# Designing a Binder Against a TetR Family Regulator, Residue by Residue

The target is a TetR family transcriptional regulator from Brucella pseudogrignonensis; the sequence shown may be one domain of it.

Target sequence: MCSQPTGRNRGGIETCIRRAVDAGELVSTTNIRGLANLFHTFLMGIAFEARDGADGGDINEAVTALMQIWDRHMAT

Starting binder sequence, a 70-residue miniprotein: MKKKKSKKSALVDLVVFLVDRLVENFKEASKQDGESDEEEKAVKEAVASLMSLFMSVLKKLQKKEKEEQQ

Structure prediction before any mutation:
């Protein structure tokens, strides 16, 4: 049952990350809530910066940094 | 595409979810009186950049999987 959690986008992101840990794609020591918070804040920031006229190059740099964080949590 | 026993990277699932959320956030903003093609283009650029970098990570995963097959 999917109820409306306080952080609707964060809840969905957390579920995806938890499934990645359960599937063995991310290490079992992953701070699931912390990583979910990071992705959620990133998503909100992207939407806000896009409205503010952010340069596409700056967005690419931010996504690259985010993916480096994901990569650091990946199981070998 | 839907498959019964397809093993997909959870990263792909996350990417799809993030893109969907970004589009929905933009749609909600666009429903306000300040409808703008410039804002829509900026969001689409952000989505395209996110997809491009996620695809790059997916390619790295495919490379690792090939090496681990032996």
């Amino acid at each position: 049952m999917c109820s409306q959690p306080t952080g609707r986008n964060r809840g969905g992101i957390e579920t995806c990350i938890r499934r990645a840990v359960d599937a063995g794609e991310l290490v079992s020591t992953t701070n699931i809530r912390g990583l979910a918070n990071l992705f959620h804040t990133f998503l909100m920031g992207i939407a806000f910066e896009a409205r503010d006229g952010a340069d596409g190059g700056d967005i690419n740099e931010a996504v690259t940094a985010l993916m480096q964080i994901w990569d650091r949590h990946m199981a070998t | 595409m839907k498959k019964k026993k397809s093993k997909k990277s959870a990263l792909v699932d996350l990417v799809v979810f993030l893109v969907d959320r970004l589009v929905e956030n933009f749609k909600e903003a666009s429903k306000q009186d300040g409808e703008s093609d410039e804002e829509e283009k900026a969001v689409k650029e952000a989505v395209a950049s996110l997809m491009s970098l996620f695809m790059s990570v997916l390619k790295k995963l495919q490379k690792k999987e090939k090496e681990e097959q032996q």

Every structure and every effect on binding described here is a structure prediction model's reasonable guess, not a laboratory measurement.

## The inter-helix loop and the outer ends

The first design makes three changes to the binder at once: E35W, A46T and V57H. All told, the triple variant is predicted to bind the target more strongly, and it becomes the current lead. The starting model gives no dependable placement on the target, so there are no earlier contacts to compare. In the new model, the binder's Trp35, in the loop between its helices, lies against the target's Arg51. Thr46, on helix 2, sits against the target's Ala50 and Ile59. His57, further along helix 2, rests on Met67 and hydrogen-bonds to Asp71. An aromatic ring beside an arginine and a polar ring beside an acid are both sensible pairings, but the three changes arrive together, so none can be credited alone.

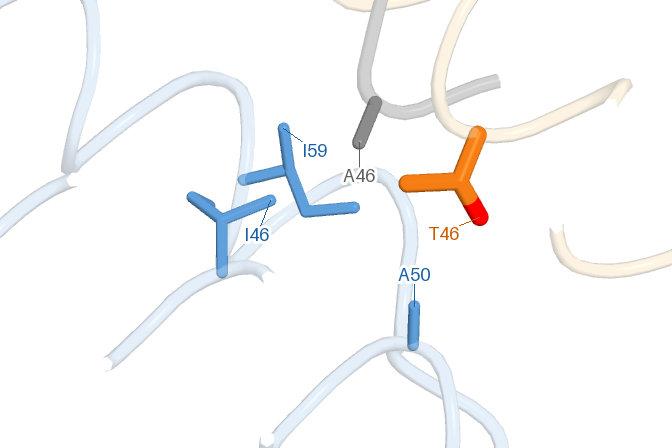
Close-up of A46T, with the old side chain gray, the new one orange and the target's Ile46, Ala50 and Ile59 blue. Dashes in these pictures mark polar contacts in a single prediction; the discussion ignores those that don't recur across predictions.

The next design pairs K8R, in the binder's N-terminal loop, with L61M, near the end of helix 2. Compared with the current lead, the pair produces equivalent predicted binding, and the lead is kept. Residue 8 grazes the target's Glu25 as either lysine or arginine, and residue 61 lies against Met74 as either leucine or methionine. Each change keeps the character of the side chain, positive in one case and hydrophobic in the other, which probably explains why so little happens.

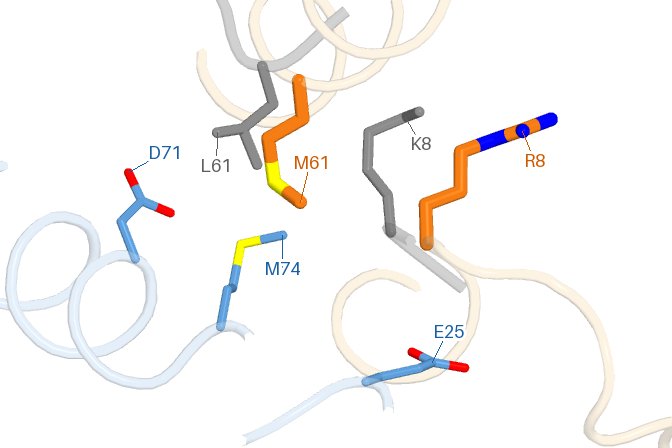
Close-up of K8R and L61M, with the target's Glu25, Asp71 and Met74.

## Helix 1 and the facing side of helix 2

Now a single change on the binder's helix 1: R21L. According to the prediction, it makes the binder no better or worse at holding the target, so the lead stays as it was. Arg21 lies against the target's Asn9. Leu21 keeps that contact and adds Ile13 and Leu43, while the binder's neighboring Leu18 also reaches Leu43. The extra hydrophobic contact looks attractive, yet it brings no predicted gain, and the contacts alone don't say why.

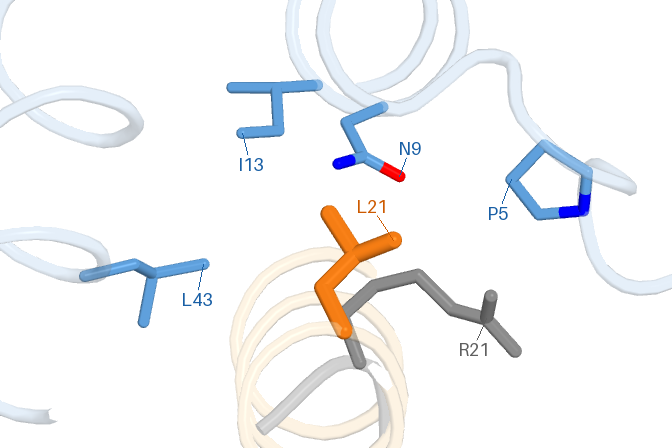
Close-up of R21L, with the target's Pro5, Asn9, Ile13 and Leu43.

The next design combines L18A on helix 1 with F54M on helix 2. All told, this variant is predicted to bind the target more weakly, and it is set aside. In the lead, the binder's Leu18 sits on the target's Ile13 and Phe39, and Phe54 covers Phe42, Val63, Leu66 and Met67. Neither replacement has a dependable contact in the new model. The likely reason is lost hydrophobic contact, though the pair can't show which position matters more.

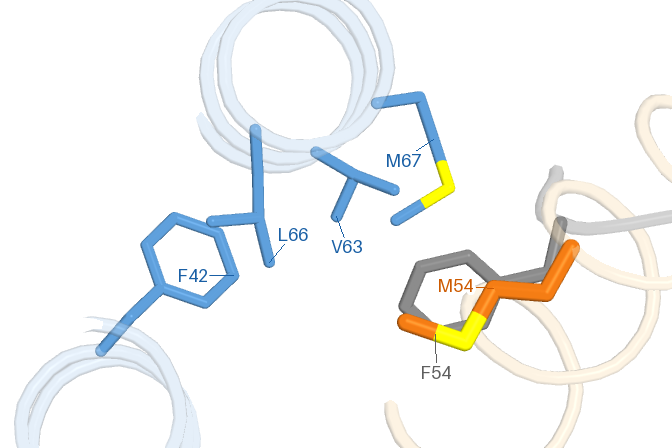
Close-up of F54M, with the target's Phe42, Val63, Leu66 and Met67.

V43A, a single change near the start of the binder's helix 2, comes next. Compared with the current lead, it produces much tighter predicted binding, and it is carried forward. Val43 sits firmly against the target's Ala50, whereas Ala43 only grazes it. The binder's Glu39 also ends up near the target's Asp52, a pairing of like charges that should not help. The contact list therefore doesn't account for the gain. One inference is that a smaller side chain relieves crowding beside Ala50.

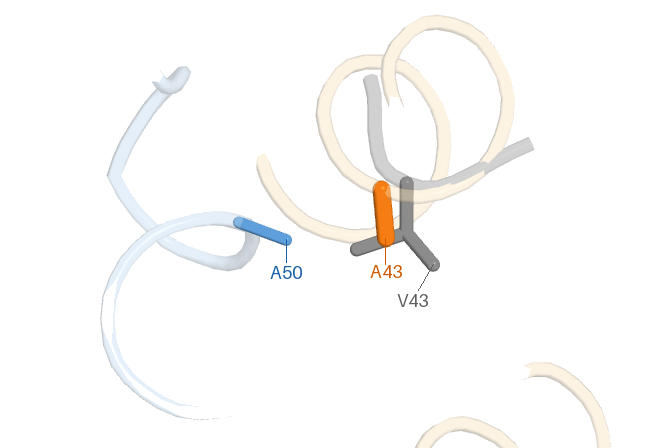
Close-up of V43A, with the target's Ala50.

Two more helix 1 changes follow together: L18F and L22A. According to the prediction, they make the binder worse at holding the target, so the lead remains. Phe18 keeps the target's Phe39 and gains Phe42 and Leu43, but gives up Ile13. Leu22 had lain against Leu43, Ile46 and Ala47; Ala22 only brushes Leu43. Elsewhere, the binder's Arg21 picks up Leu43 and Phe26 picks up Ile46, while Glu39 loses its salt bridge with Arg51 and its awkward closeness to Asp52. The lost salt bridge and the smaller residue 22 may both contribute, and the design doesn't separate them.

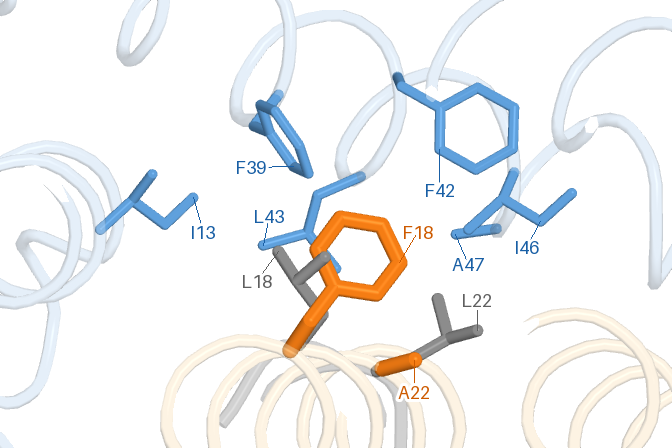
Close-up of L18F and L22A, with the target's Ile13, Phe39, Phe42, Leu43, Ile46 and Ala47.

The next pair, D13N and D33S, removes two acids from the binder's helix 1. All told, the double variant is predicted to bind the target far more weakly, and the lead is unchanged. Asp13 has no steady partner on the target, and Asn13 merely grazes Cys16. Asp33, by contrast, forms a salt bridge with the target's Arg51, and Ser33, which carries no charge, has no steady contact. Losing that charge pair is the likelier cause, but the two changes are not tested apart. Glu39 also moves away from Asp52, a relief that evidently doesn't compensate.

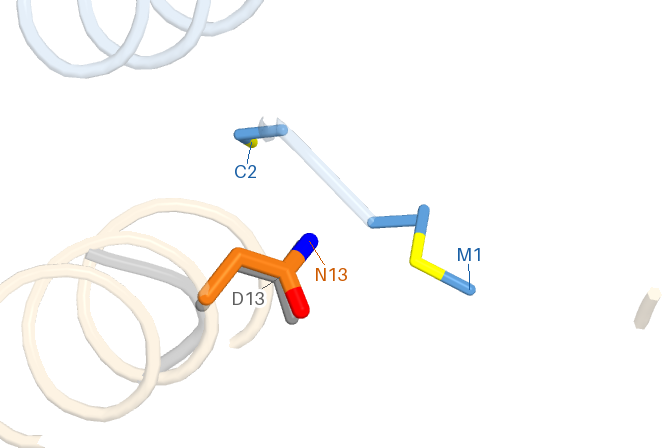
Close-up of D13N, with the target's Met1 and Cys2.

## The turn around the target's Arg51 and Gly53

This design changes S6P in the binder's N-terminal loop and A42N on helix 2. Compared with the current lead, the pair produces tighter predicted binding and becomes the new lead. Residue 6 touches the target's Glu25 only lightly, before and after. Residue 42 changes more: Ala42 grazes Ala50, Arg51 and Gly53, while Asn42 hydrogen-bonds to the backbone of Arg51 and settles against Gly53. A polar side chain can use a polar backbone in a way alanine can't, so A42N is the more plausible contributor, though S6P came with it.

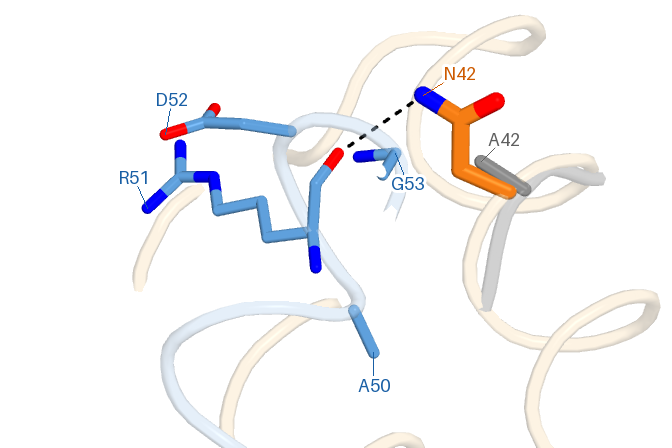
Close-up of A42N, with the target's Ala50, Arg51, Asp52 and Gly53.

Position 43 returns with A43L. According to the prediction, this single change makes the binder far worse at holding the target, so Ala43 stays. Both the alanine and the leucine only lightly touch the target's Ala50, so the listed contacts don't explain the drop. Size is the reasonable inference: leucine is much bulkier than alanine, and this spot seems to have little room.

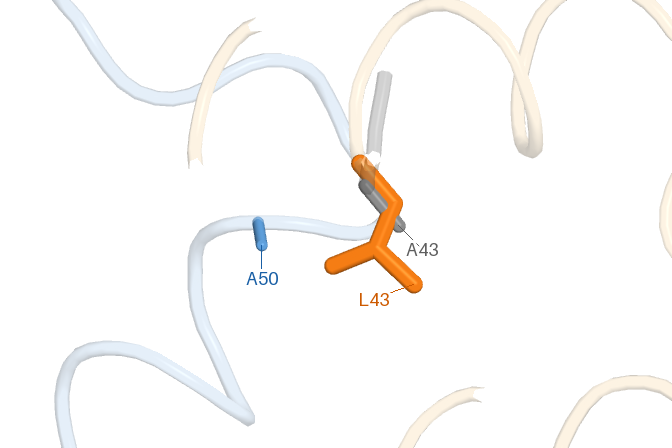
Close-up of A43L, with the target's Ala50.

## The hydrophobic stretch on both helices

F17M on the binder's helix 1 is tried with L53F on helix 2. All told, the pair is predicted to bind the target more weakly, and it goes no further. Phe17 touches the target's Cys2, Gly12 and Ile13; Met17 loses Cys2. Leu53 lies on Ile59, Asn60 and Val63; Phe53 loses Ile59. The binder's Leu50 also loses Ile46 and Ile59. The larger residue 53 may disturb its surroundings, but the pair leaves that open.

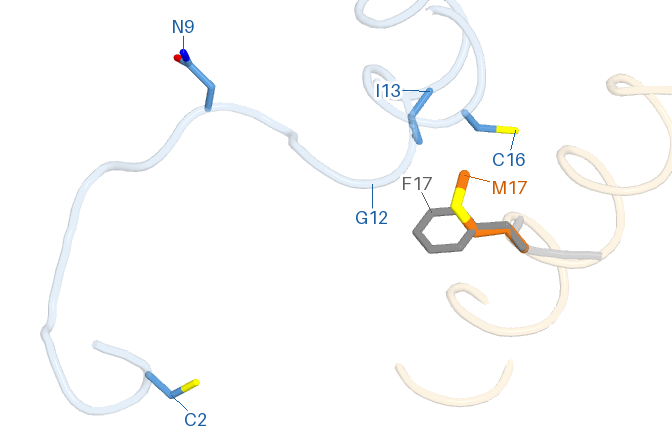
Close-up of F17M, with the target's Cys2, Asn9, Gly12, Ile13 and Cys16.

Next, L50Y and F54L change two helix 2 positions together. Compared with the current lead, they produce much looser predicted binding, and the lead holds. Tyr50 keeps the target's Phe42, Ile46 and Ile59 and adds Val63. Leu54 keeps only Val63, where Phe54 also covered Phe42 and Met67. Ala43 packs more closely on Ala50 and gains a backbone-to-backbone hydrogen bond with it. Against that, Leu22 loses Ala47, Asn42 loses its hydrogen bond to Arg51's backbone, and His57 loses its hydrogen bond to Asp71. Losing the aromatic ring at 54 and two polar contacts fits the result, without isolating a cause.

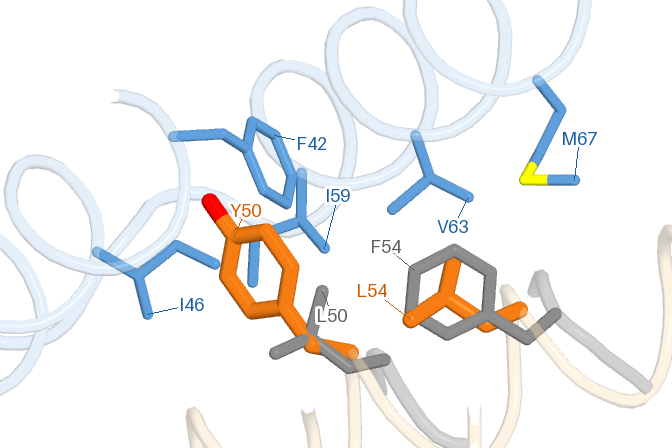
Close-up of L50Y and F54L, with the target's Phe42, Ile46, Ile59, Val63 and Met67.

L50V now tests position 50 alone. According to the prediction, it makes the binder worse at holding the target, and Leu50 is retained. Leucine lies against the target's Phe42, Ile46 and Ile59; the shorter valine only grazes Ile46 and Ile59. Reduced hydrophobic contact is the natural inference. Glu39 also leaves the neighborhood of Asp52, which should be mildly helpful but doesn't rescue the design.

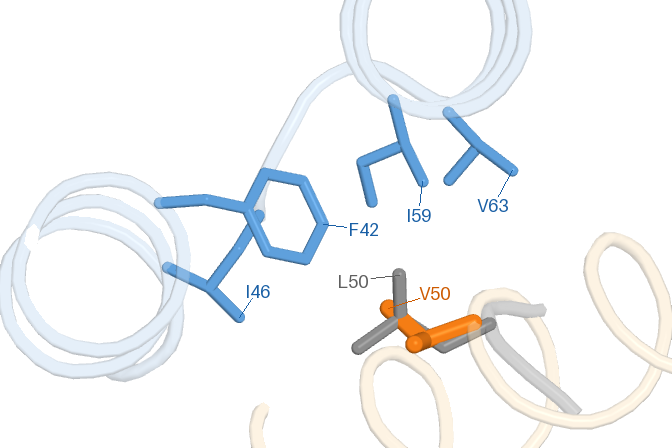
Close-up of L50V, with the target's Phe42, Ile46, Ile59 and Val63.

T46Y is another single change on helix 2. All told, this variant is predicted to bind the target far more weakly, so Thr46 stays. Tyr46 actually touches more of the target: Ile46, Ala50, Ala54 and Ile59, where Thr46 rests on Ala50 alone. Meanwhile, the binder's Phe54 loses Phe42. The bulky ring probably gains its own contacts at the expense of the surrounding fit.

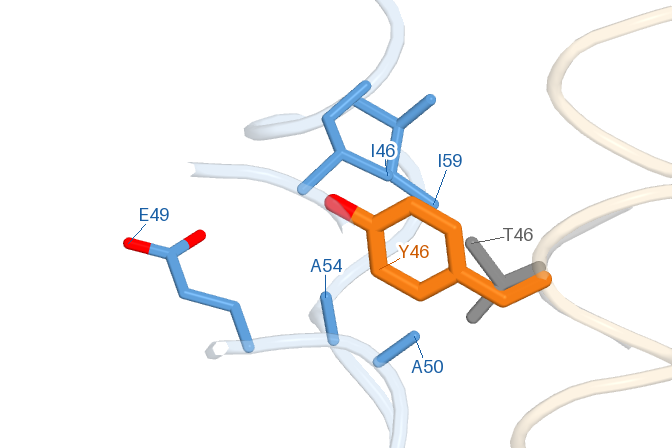
Close-up of T46Y, with the target's Ile46, Glu49, Ala50, Ala54 and Ile59.

Three changes come together here: F17D and E28R on helix 1, and L50V on helix 2. Compared with the current lead, the triple variant produces much looser predicted binding and is not adopted. Phe17 sits on the target's Cys2, Gly12 and Ile13, while Asp17 only grazes Gly12 and Ile13. Residue 28 has no steady contact in either form, and Val50 again has only light contacts. L50V alone already looked unfavorable in this lead. Putting a charge where an aromatic ring met Ile13 probably adds to the damage.

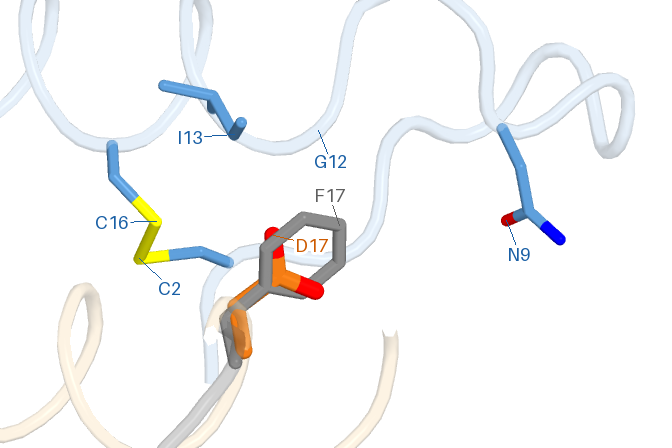
Close-up of F17D, with the target's Cys2, Asn9, Gly12, Ile13 and Cys16.

## Around the target's Ala50 and Ile59

K7R in the N-terminal loop is paired with F26V on helix 1. According to the prediction, the two make the binder worse at holding the target, and the lead is kept. Arg7 gains only light contact with the target's Glu25 and Thr76. Phe26 had lain on Ala47 and Ala50; Val26 just grazes Ala50. There are gains: Ser9's backbone hydrogen-bonds to Glu25, Arg21 reaches Leu43, and Ala43 forms a backbone-to-backbone hydrogen bond with Ala50. But Asn42 loses its hydrogen bond to Arg51's backbone, which may be part of the cost.

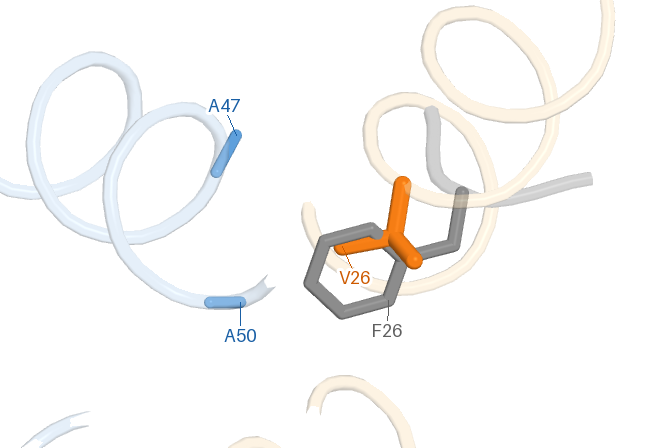
Close-up of F26V, with the target's Ala47 and Ala50.

F26V appears again, now with L53A on helix 2. All told, this pair is predicted to bind the target more strongly, and both changes enter the lead. Val26 again only grazes Ala50, and Ala53 keeps Asn60 and Val63 but gives up Ile59. In return, Ala43 packs on Ala50 and forms a backbone-to-backbone hydrogen bond with it, and Asn42 now also rests on Asp52. Two smaller side chains may let the helices settle closer, but the design can't say which one matters.

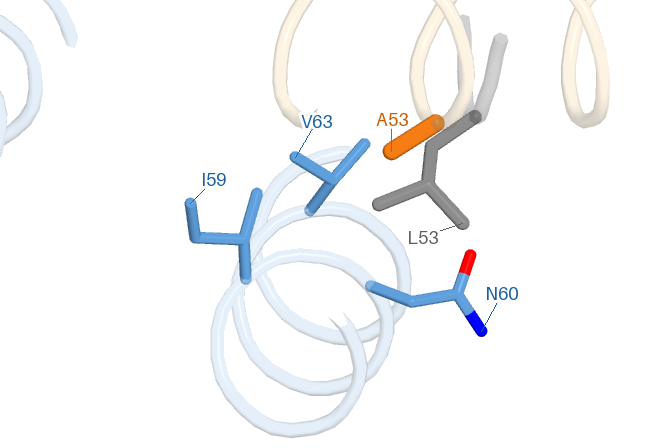
Close-up of L53A, with the target's Ile59, Asn60 and Val63.

L50V is then tried alone in this new lead. Compared with it, the change produces equivalent predicted binding, so Leu50 stays. Here leucine touches the target's Phe42 and Ile59, while valine touches Ile46 and Ile59. One hydrophobic neighbor is exchanged for another, which fits the even result and shows that a change's effect can depend on its surroundings.

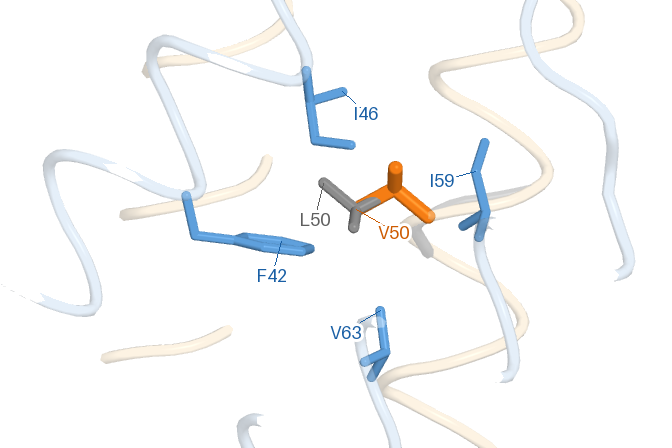
Close-up of L50V, with the target's Phe42, Ile46, Ile59 and Val63.

## The best design and what this target wants

The best design overall is the lead that took in F26V and L53A, predicted to bind far more strongly than the starting binder.

Its sequence: MKKKKPKKSALVDLVVFLVDRLVENVKEASKQDGWSDEEEKNAKETVASLMSAFMSHLKKLQKKEKEEQQ

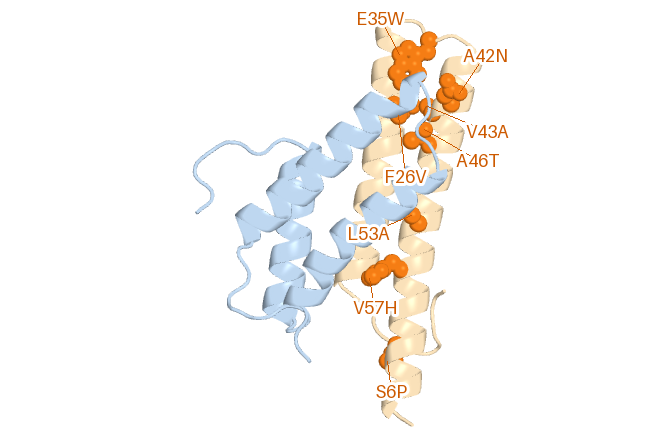
The whole final complex, with the target pale blue, the binder pale orange and the side chains that differ from the start shown as orange spheres.

The predictions favor a binder that does three things. First, it lines the target's hydrophobic surface, from Ile13 and Phe39 to Val63 and Met67, with matching side chains: Phe17, Leu18 and Leu22 on helix 1, and Phe54 on helix 2. Every replacement tried at these positions went with weaker predicted binding, though always alongside other changes. Position 50 also wants a hydrophobic residue, with leucine the safer choice and valine acceptable only in the later lead.

Second, it meets the target's Arg51 with acids, Asp33 and Glu39, and reaches the nearby backbone with Asn42. Trp35 and His57 fit their polar neighbors, but their separate value is untested.

Third, it stays small where the helices come close to Ala50. Alanine at 43 is the clearest lesson, since both valine and leucine are predicted to be much worse. Threonine suits 46 far better than tyrosine. Alanine at 53 belongs to a favorable pair, while phenylalanine there belongs to an unfavorable one.

What to avoid, then, is bulk at 43 and 46, charge at 17, and the loss of the acid at 33, with the last two inferred from combined changes. Positions 8, 21 and 61 appear tolerant of the substitutions tried.